# Substitutions in a minibinder against a DUF4258 domain-containing protein

The site on this DUF4258 domain-containing protein from Cyanophyceae posed a mixed chemical problem. A binder had to cover a small patch of valine and phenylalanine on the target's strands while accommodating nearby arginines and acidic residues, whose charges are costly to remove from water.

Target sequence: MDFILSKHAADELNKAGRSQIKQEWIHRTLTTPEYLDQDNRTNTIRVWKRIPEFGNRALRVVYNPDTEPITVVTVFFDRGYKR

Starting minibinder, 94 residues: SNKKLKALKAFLKKKLKDHVSKKVLKKMLKVLEKQYKKGNASEIKESILDVLEEDGVPLDDEAIEAYVDVDDVIELAEEEDDEEFIADVKDFMQ

The predicted pose of the binder on its target:
Amino acid sequence: MDFILSKHAADELNKAGRSQIKQEWIHRTLTTPEYLDQDNRTNTIRVWKRIPEFGNRALRVVYNPDTEPITVVTVFFDRGYKR
Amino acid sequence: SNKKLKALKAFLKKKLKDHVSKKVLKKMLKVLEKQYKKGNASEIKESILDVLEEDGVPLDDEAIEAYVDVDDVIELAEEEDDEEFIADVKDFMQ
């Protein structure tokens, strides 16, 4: 699944705490999510996937599905994910 | 806790002040506090969105992204202890 990062998401990835997130992990989470939640009020989709090579922590990706390619608006490791 | 509520209000203000009027921002901060004291994160989300819709605020891409950050942090506030939450909010505010 092809994607772009919004300017906001790209800026957030350059900050400490998130600079460890690899594009490969974002692609994997978008392509084969473990959990998906749709938000019709903001027209976004949220997907989660545990990343084995990073302590099996859950990566959360939020994207706008109505662009081609899709636009990722946030990405971070969600320590509150318990599914 | 009062620490989490203070941090959440400051975060909402910082993220949304440039996307909504001061009047709308004040309404959102009031509904945030009201719903936070009830302990239901989904009600906070819905109440903030209701304020945006009631006042006819157009949600361009930047406003949506700012709101998504707020929604993510609201969810973290429900799931994390005070120290974890304060650290995560600081990361989001960078």
């Amino acid at each position: 699944m092809d994607f772009i990062l919004s300017k906001h998401a790209a800026d957030e990835l350059n900050k400490a705490g998130r600079s460890q997130i690899k594009q490969e992990w974002i692609h994997r989470t978008l392509t084969t999510p473990e959990y998906l939640d749709q938000d019709n009020r903001t027209n976004t989709i949220r997907v989660w996937k545990r990343i084995p090579e990073f302590g099996n922590r859950a990566l959360r990706v939020v994207y706008n599905p109505d662009t081609e390619p899709i636009t990722v608006v946030t990405v971070f490791f969600d320590r509150g994910y318990k599914r | 806790s009062n620490k989490k509520l203070k941090a959440l209000k400051a975060f909402l203000k910082k993220k949304l002040k440039d996307h909504v009027s001061k009047k709308v921002l004040k309404k959102m901060l009031k509904v945030l506090e009201k719903q936070y004291k009830k302990g239901n994160a989904s009600e906070i989300k819905e109440s903030i969105l209701d304020v945006l819709e009631e006042d006819g605020v157009p949600l361009d891409d930047e406003a949506i992204e700012a709101y998504v950050d707020v929604d993510d942090v609201i969810e973290l506030a429900e799931e994390e202890d005070d120290e974890e939450f304060i650290a995560d909010v600081k990361d989001f505010m960078q």

All structures and outcomes described here were computed from a structural model and remain unverified by measurement.

In the starting design, helix 3 met target R41, helix 4 lay across target R46, R60, V62, V73 and F76, and helix 5 reached target R18 and R79. Each mutant was made from the template, meaning the best design up to that point. Residues belong to the binder unless marked as the target's.

(1) The first substitutions were K4Y and H19F, and predicted binding worsened. Neither K4 in helix 1 nor H19 in a loop had kept steady contact with the target, and the mutant could not be placed reliably, so the contacts offered no explanation.

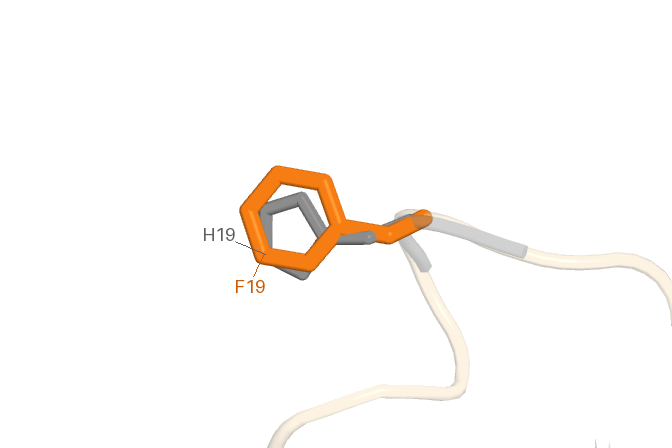
H19F is overlaid on the template's pose, with the old side chain gray and the new one orange; target residues, blue in close-ups, are too distant to appear. Here and below, any dashes link polar atoms that lie close in one sampled model; the text goes by what most predictions agree on, which may be fewer bonds.

(2) The D72M, E75R mutant was predicted to bind about as well as the template, which was retained. In helix 4, M72 still lay against target F76 but lost the links to target R60 and T74. R75 exchanged salt bridges with target R46 and R60 for one with target D78, and touched target W48. Gains and losses may have cancelled.

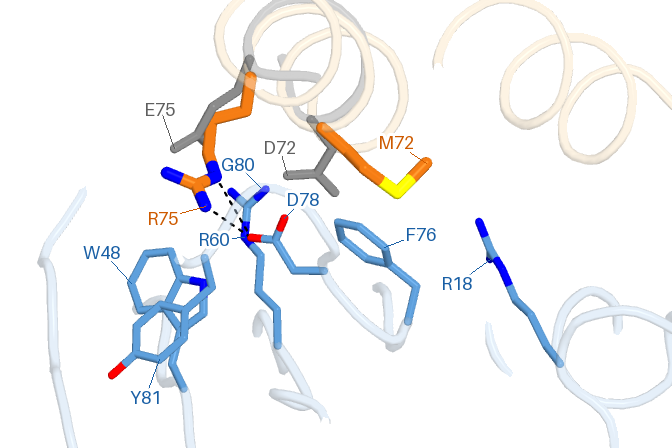
D72M and E75R are shown with target W48, R60, F76 and D78.

(3) After A77K, the binder was predicted to hold the target more loosely than the template did. A77 in helix 4 had no lasting target contact, and the mutant's position was uncertain. A long, charged side chain may have disturbed the binder's own packing.

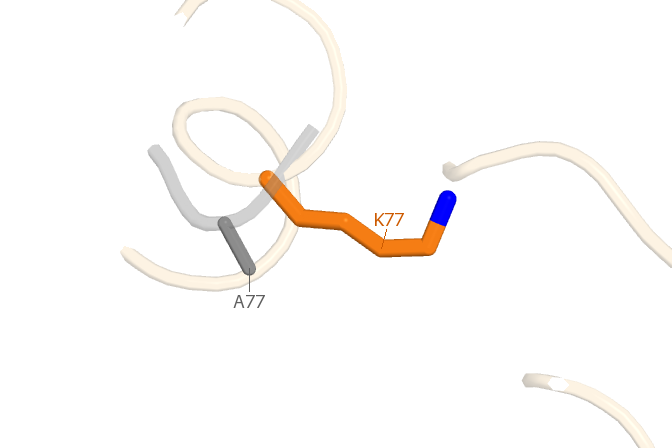
A77K is shown, with no target residue near enough to draw.

(4) With D72S, modelled engagement with the target was enhanced, and this mutant became the template. Serine stayed against target F76 but gave up the salt bridge to target R60 and the hydrogen bond to target T74; K45 also lost its bridge to target D39. Burying a carboxylate beside the phenyl ring may have cost more than its polar bonds returned.

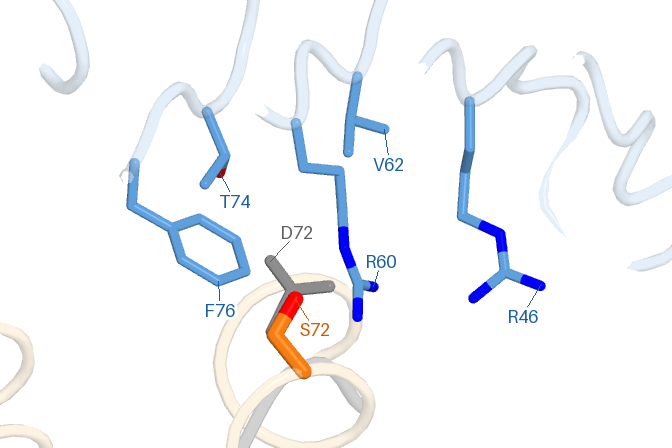
D72S is shown with target R60, T74 and F76.

(5) For E75G with E80W, the computed consequence was much weaker binding. The pair removed salt bridges from helix 4 to target R46 and R60, and from the following loop to target R79. No dependable complex emerged. Lost charge, glycine's tendency to loosen helices and tryptophan's bulk could each have contributed.

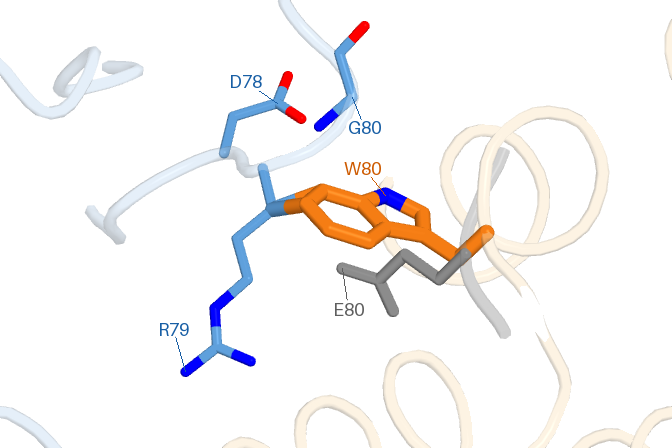
E80W is shown with target D78, R79 and G80.

(6) The V68M, D71Y, S72Y, E80W mutant was predicted to bind far worse. In the template, V68 and S72 rested on target V62 and F76, respectively, while D71 paired with target R46 and E80 with target R79. The mutant had no clear binding arrangement, perhaps because the larger side chains crowded the interface.

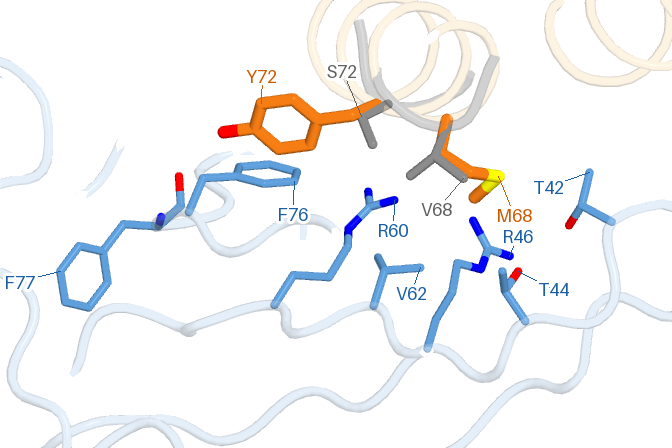
S72Y and V68M are overlaid on the template's pose, with target R46, R60, V62 and F76.

(7) After F92Y, the modelled hold on the target was looser than the template's. This helix 5 ring still met target F76 and also reached target R18, while E84 lost contact with target R79. The added hydroxyl may have been awkward to bury, although the contacts did not establish a cause.

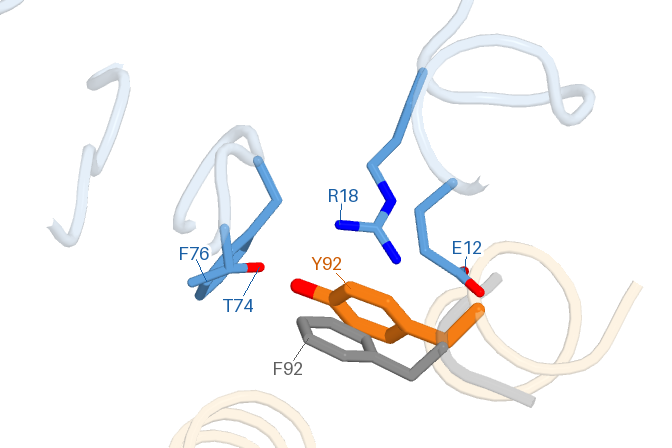
F92Y is shown with target E12, R18, T74 and F76.

(8) When the binder took on L76I and D88S, engagement was predicted to be impaired. I76 in helix 4 preserved contact with target F76, but S88 in helix 5 only grazed target R79, where aspartate had formed a salt bridge. That loss was a plausible cause, as was isoleucine's poorer fit to a helix.

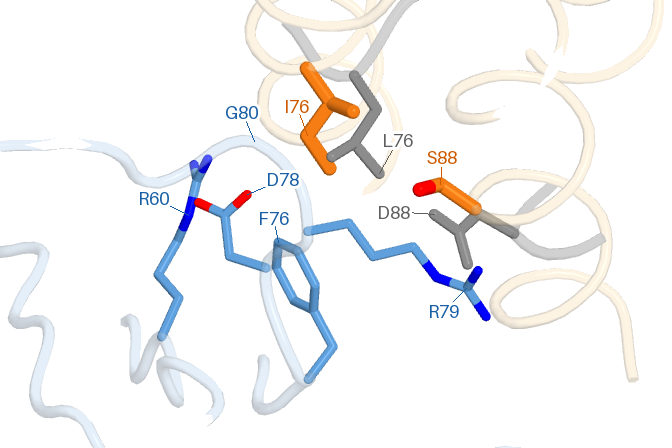
L76I and D88S are shown with target F76, D78 and R79.

(9) The substitutions E46N, E80L, E84Q and A87E were examined together: predicted binding improved, and all were carried forward. In helix 3, N46 replaced a salt bridge to target R41 with hydrogen bonds. Around target R79, L80 kept the packing without the charge, Q84 made only light contact, and E87 added a salt bridge from helix 5. This arrangement may have suited both arginine's hydrocarbon stem and its charged tip, but no substitution was isolated.

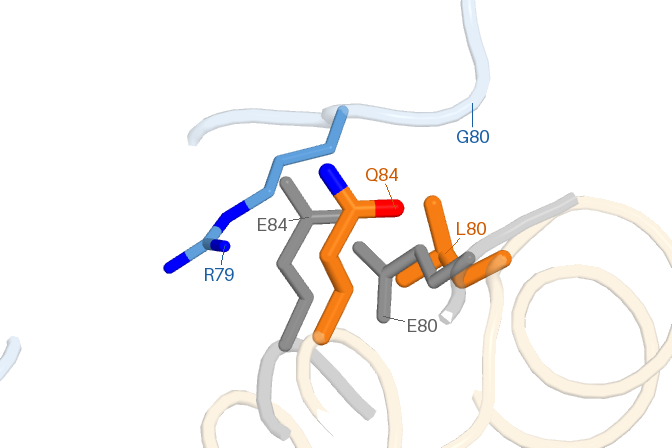
E80L and E84Q are shown with target R79 and G80.

(10) The L80W mutant was computed to bind much worse than the new template. Tryptophan retained the loop's contact with target R79, hydrogen-bonded to its backbone and reached target G80, while N46 lost a backbone hydrogen bond to target R41. These contacts did not explain so large a decline; the bulky ring may have strained the loop.

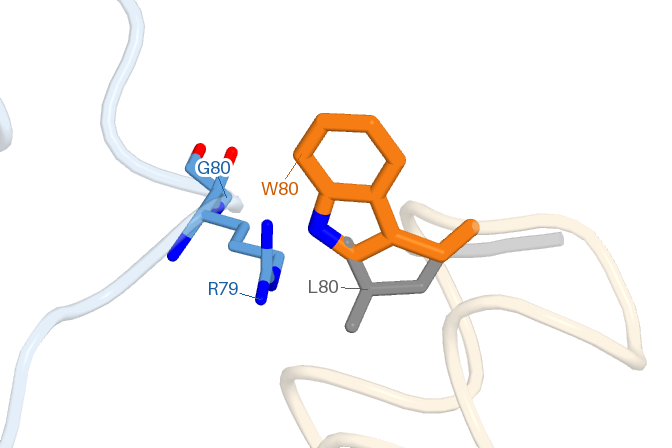
L80W is shown with target R79 and G80.

(11) After Q35E and E75D, the binder was predicted to hold the target far more tightly, and it became the template. Position 35 in helix 2 had no steady target contact before or after, and D75 kept the salt bridges to target R46 and R60. The shorter acid may have secured them with less loss of flexibility, although an indirect contribution from E35 remained possible.

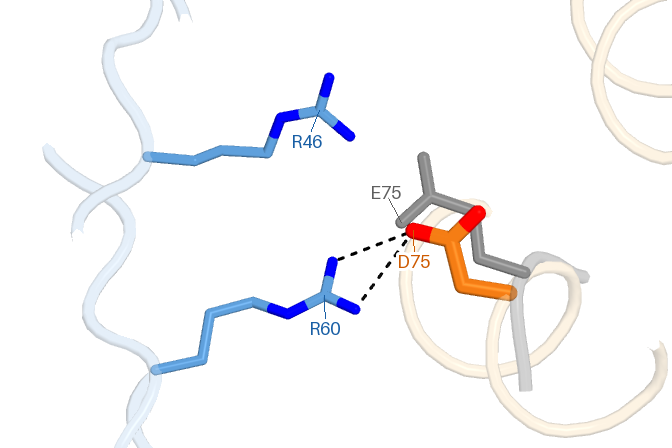
E75D is shown with target R46 and R60.

(12) With N46E, Y67F, D75E and E87A, modelled engagement was severely impaired. E46 regained a salt bridge to target R41, F67 in helix 4 stayed against target T42, and E75 still paired with target R46 and R60. A87 forfeited the bridge to target R79. Three substitutions reversed earlier ones, which suggested that N46, D75 and E87 had value as a group.

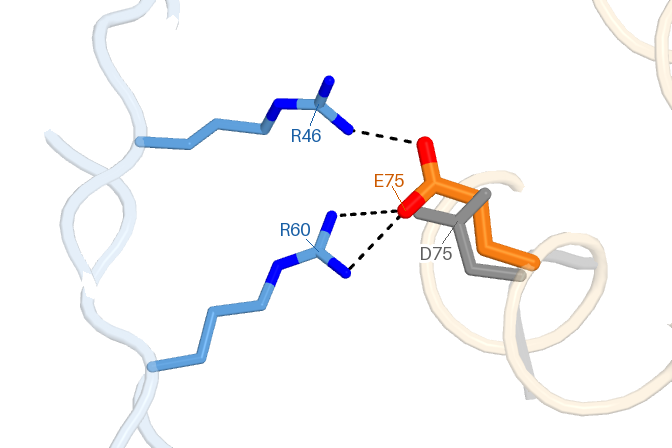
D75E is shown with target R46 and R60.

(13) For K15Y, E62D, V68A and D71F, the computed result was a large loss of binding. Y15 in helix 1 gained a hydrogen bond to target H8, while position 62 remained without a steady partner. In helix 4, A68 lost contact with target V62, and F71 lay against target T42 instead of pairing with target R46. Reduced nonpolar cover and lost charge pairing, including E87's with target R79, may have outweighed the gains.

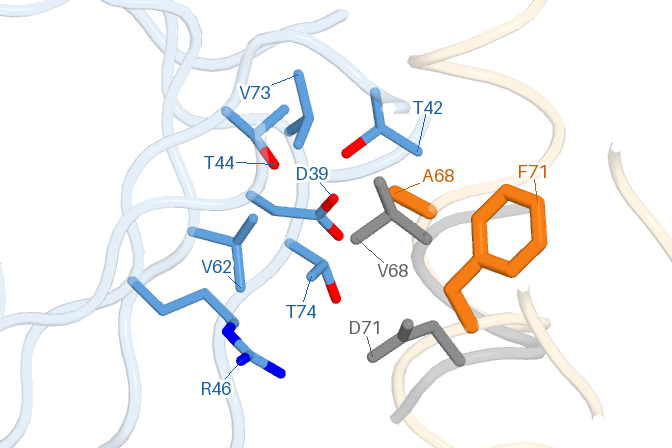
V68A and D71F are shown with target T42, R46, V62 and V73.

(14) The V73M, L76N mutant was predicted to bind worse. In helix 4, M73 newly reached target F76, and N76 hydrogen-bonded to target D78, which leucine had only brushed. E87 lost its salt bridge to target R79. The added contacts apparently did not compensate for that loss or for the removal of leucine.

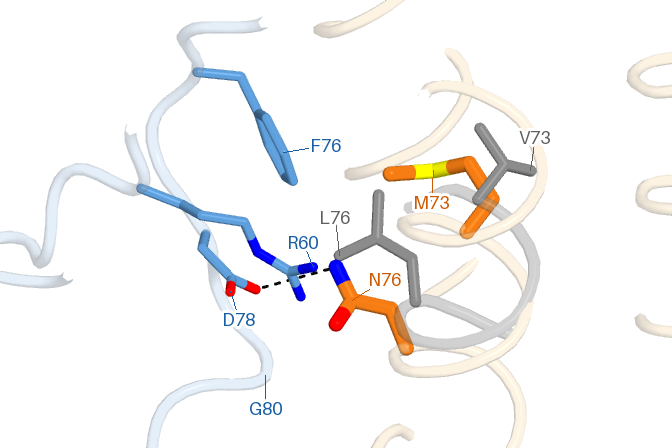
L76N and V73M are shown with target R60, F76 and D78.

(15) After D61M and L76N, the expected hold on the target was looser than the template's. M61 in helix 4 merely skimmed target N64 and V73, where aspartate had made no steady contact. N76 again bonded to target D78, while V68 lost contact with target V73. The shared L76N was a possible cause, though its partner could also have mattered.

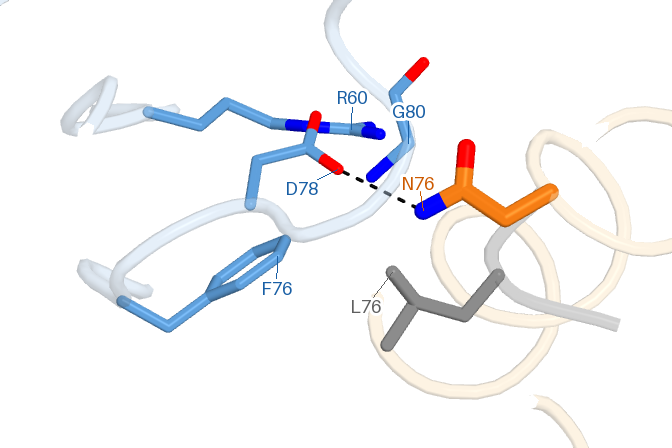
L76N is shown with target F76, D78 and G80.

(16) When the binder took on Y67L and V68A, its computed engagement with the target was impaired. L67 lost tyrosine's contact with target T42, and A68 scarcely reached target V62 and V73, which valine had covered. The smaller side chains presumably left this part of helix 4 underpacked.

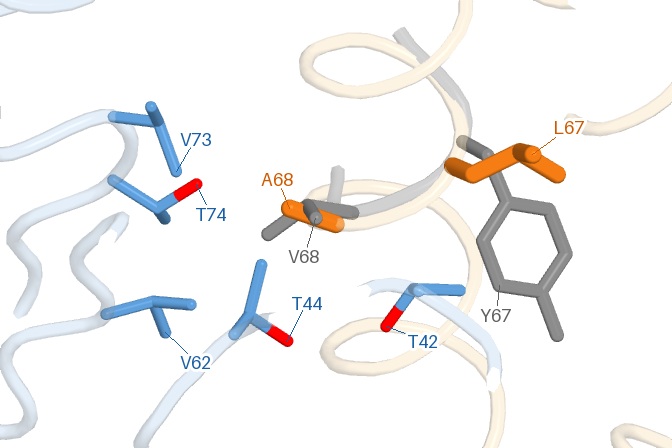
V68A and Y67L are shown with target T42, V62 and V73.

(17) In the case of S47A with L76N, predicted binding worsened. Position 47 in helix 3 had no consistent target contact in either form, and N76 once more bonded to target D78. The recurring decline suggested that leucine supported the helix or its packing better than asparagine, although L76N was never tested alone.

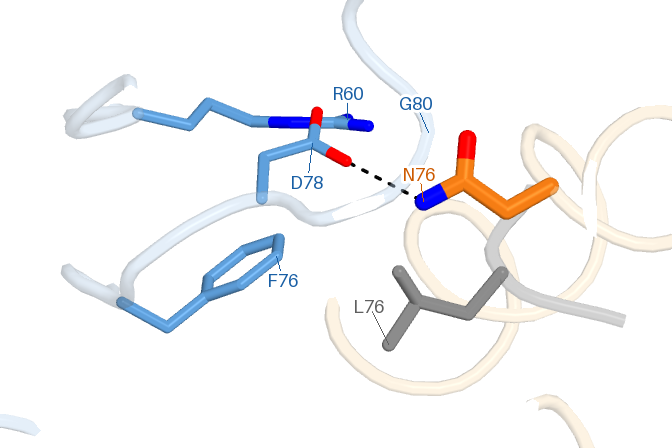
L76N is shown with target R60, F76, D78 and G80.

(18) The L49D, E53Q, L76N, F92I mutant was predicted to bind far worse. In the template, L49 had rested on target R41 and T42, E53 had paired with target R41, L76 had brushed target F76 and D78, and F92 had covered target R18 and F76. With all these altered and no trustworthy model of the complex, the effects could not be separated.

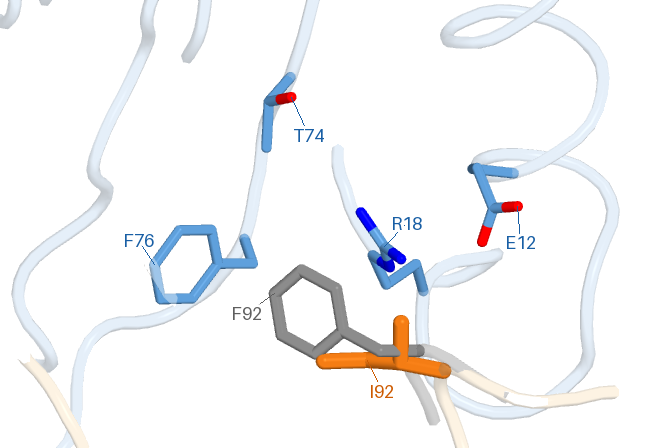
F92I is overlaid on the template's pose, with target E12, R18, T74 and F76.

The best design overall was mutant 11, which carried Q35E, E46N, D72S, E75D, E80L, E84Q and A87E. It was predicted to bind far better than the starting design, and its interface was modelled with confidence.

Final sequence: SNKKLKALKAFLKKKLKDHVSKKVLKKMLKVLEKEYKKGNASEIKNSILDVLEEDGVPLDDEAIEAYVDVDSVIDLAEELDDEQFIEDVKDFMQ

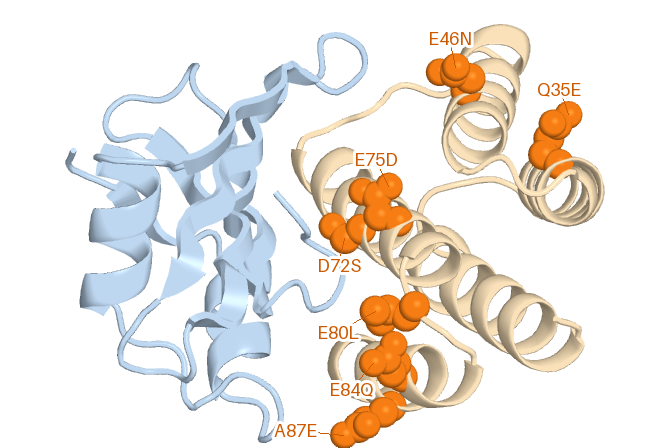
The final complex is shown with the target pale blue, the binder pale orange and the side chains that differ from the start as orange spheres.

Taken together, the predictions favored acids facing the target's arginines: D50 and E53 at target R41, D71 at target R46, the short D75 at target R46 and R60, and E87 and D88 at target R79. They did not reward every salt bridge. A small, neutral serine was preferred to aspartate at position 72, beside target F76, and neutral N46, L80 and Q84 were favored in combination with E87. Packing came from L49 and Y67 on target T42, V68 on target V62 and V73, and F92 on target R18 and F76.

Single substitutions argued against tryptophan at binder position 80, tyrosine at 92 and lysine at 77. Combined substitutions argued, less directly, against alanine at 68, aromatic rings at 71 and asparagine at 76.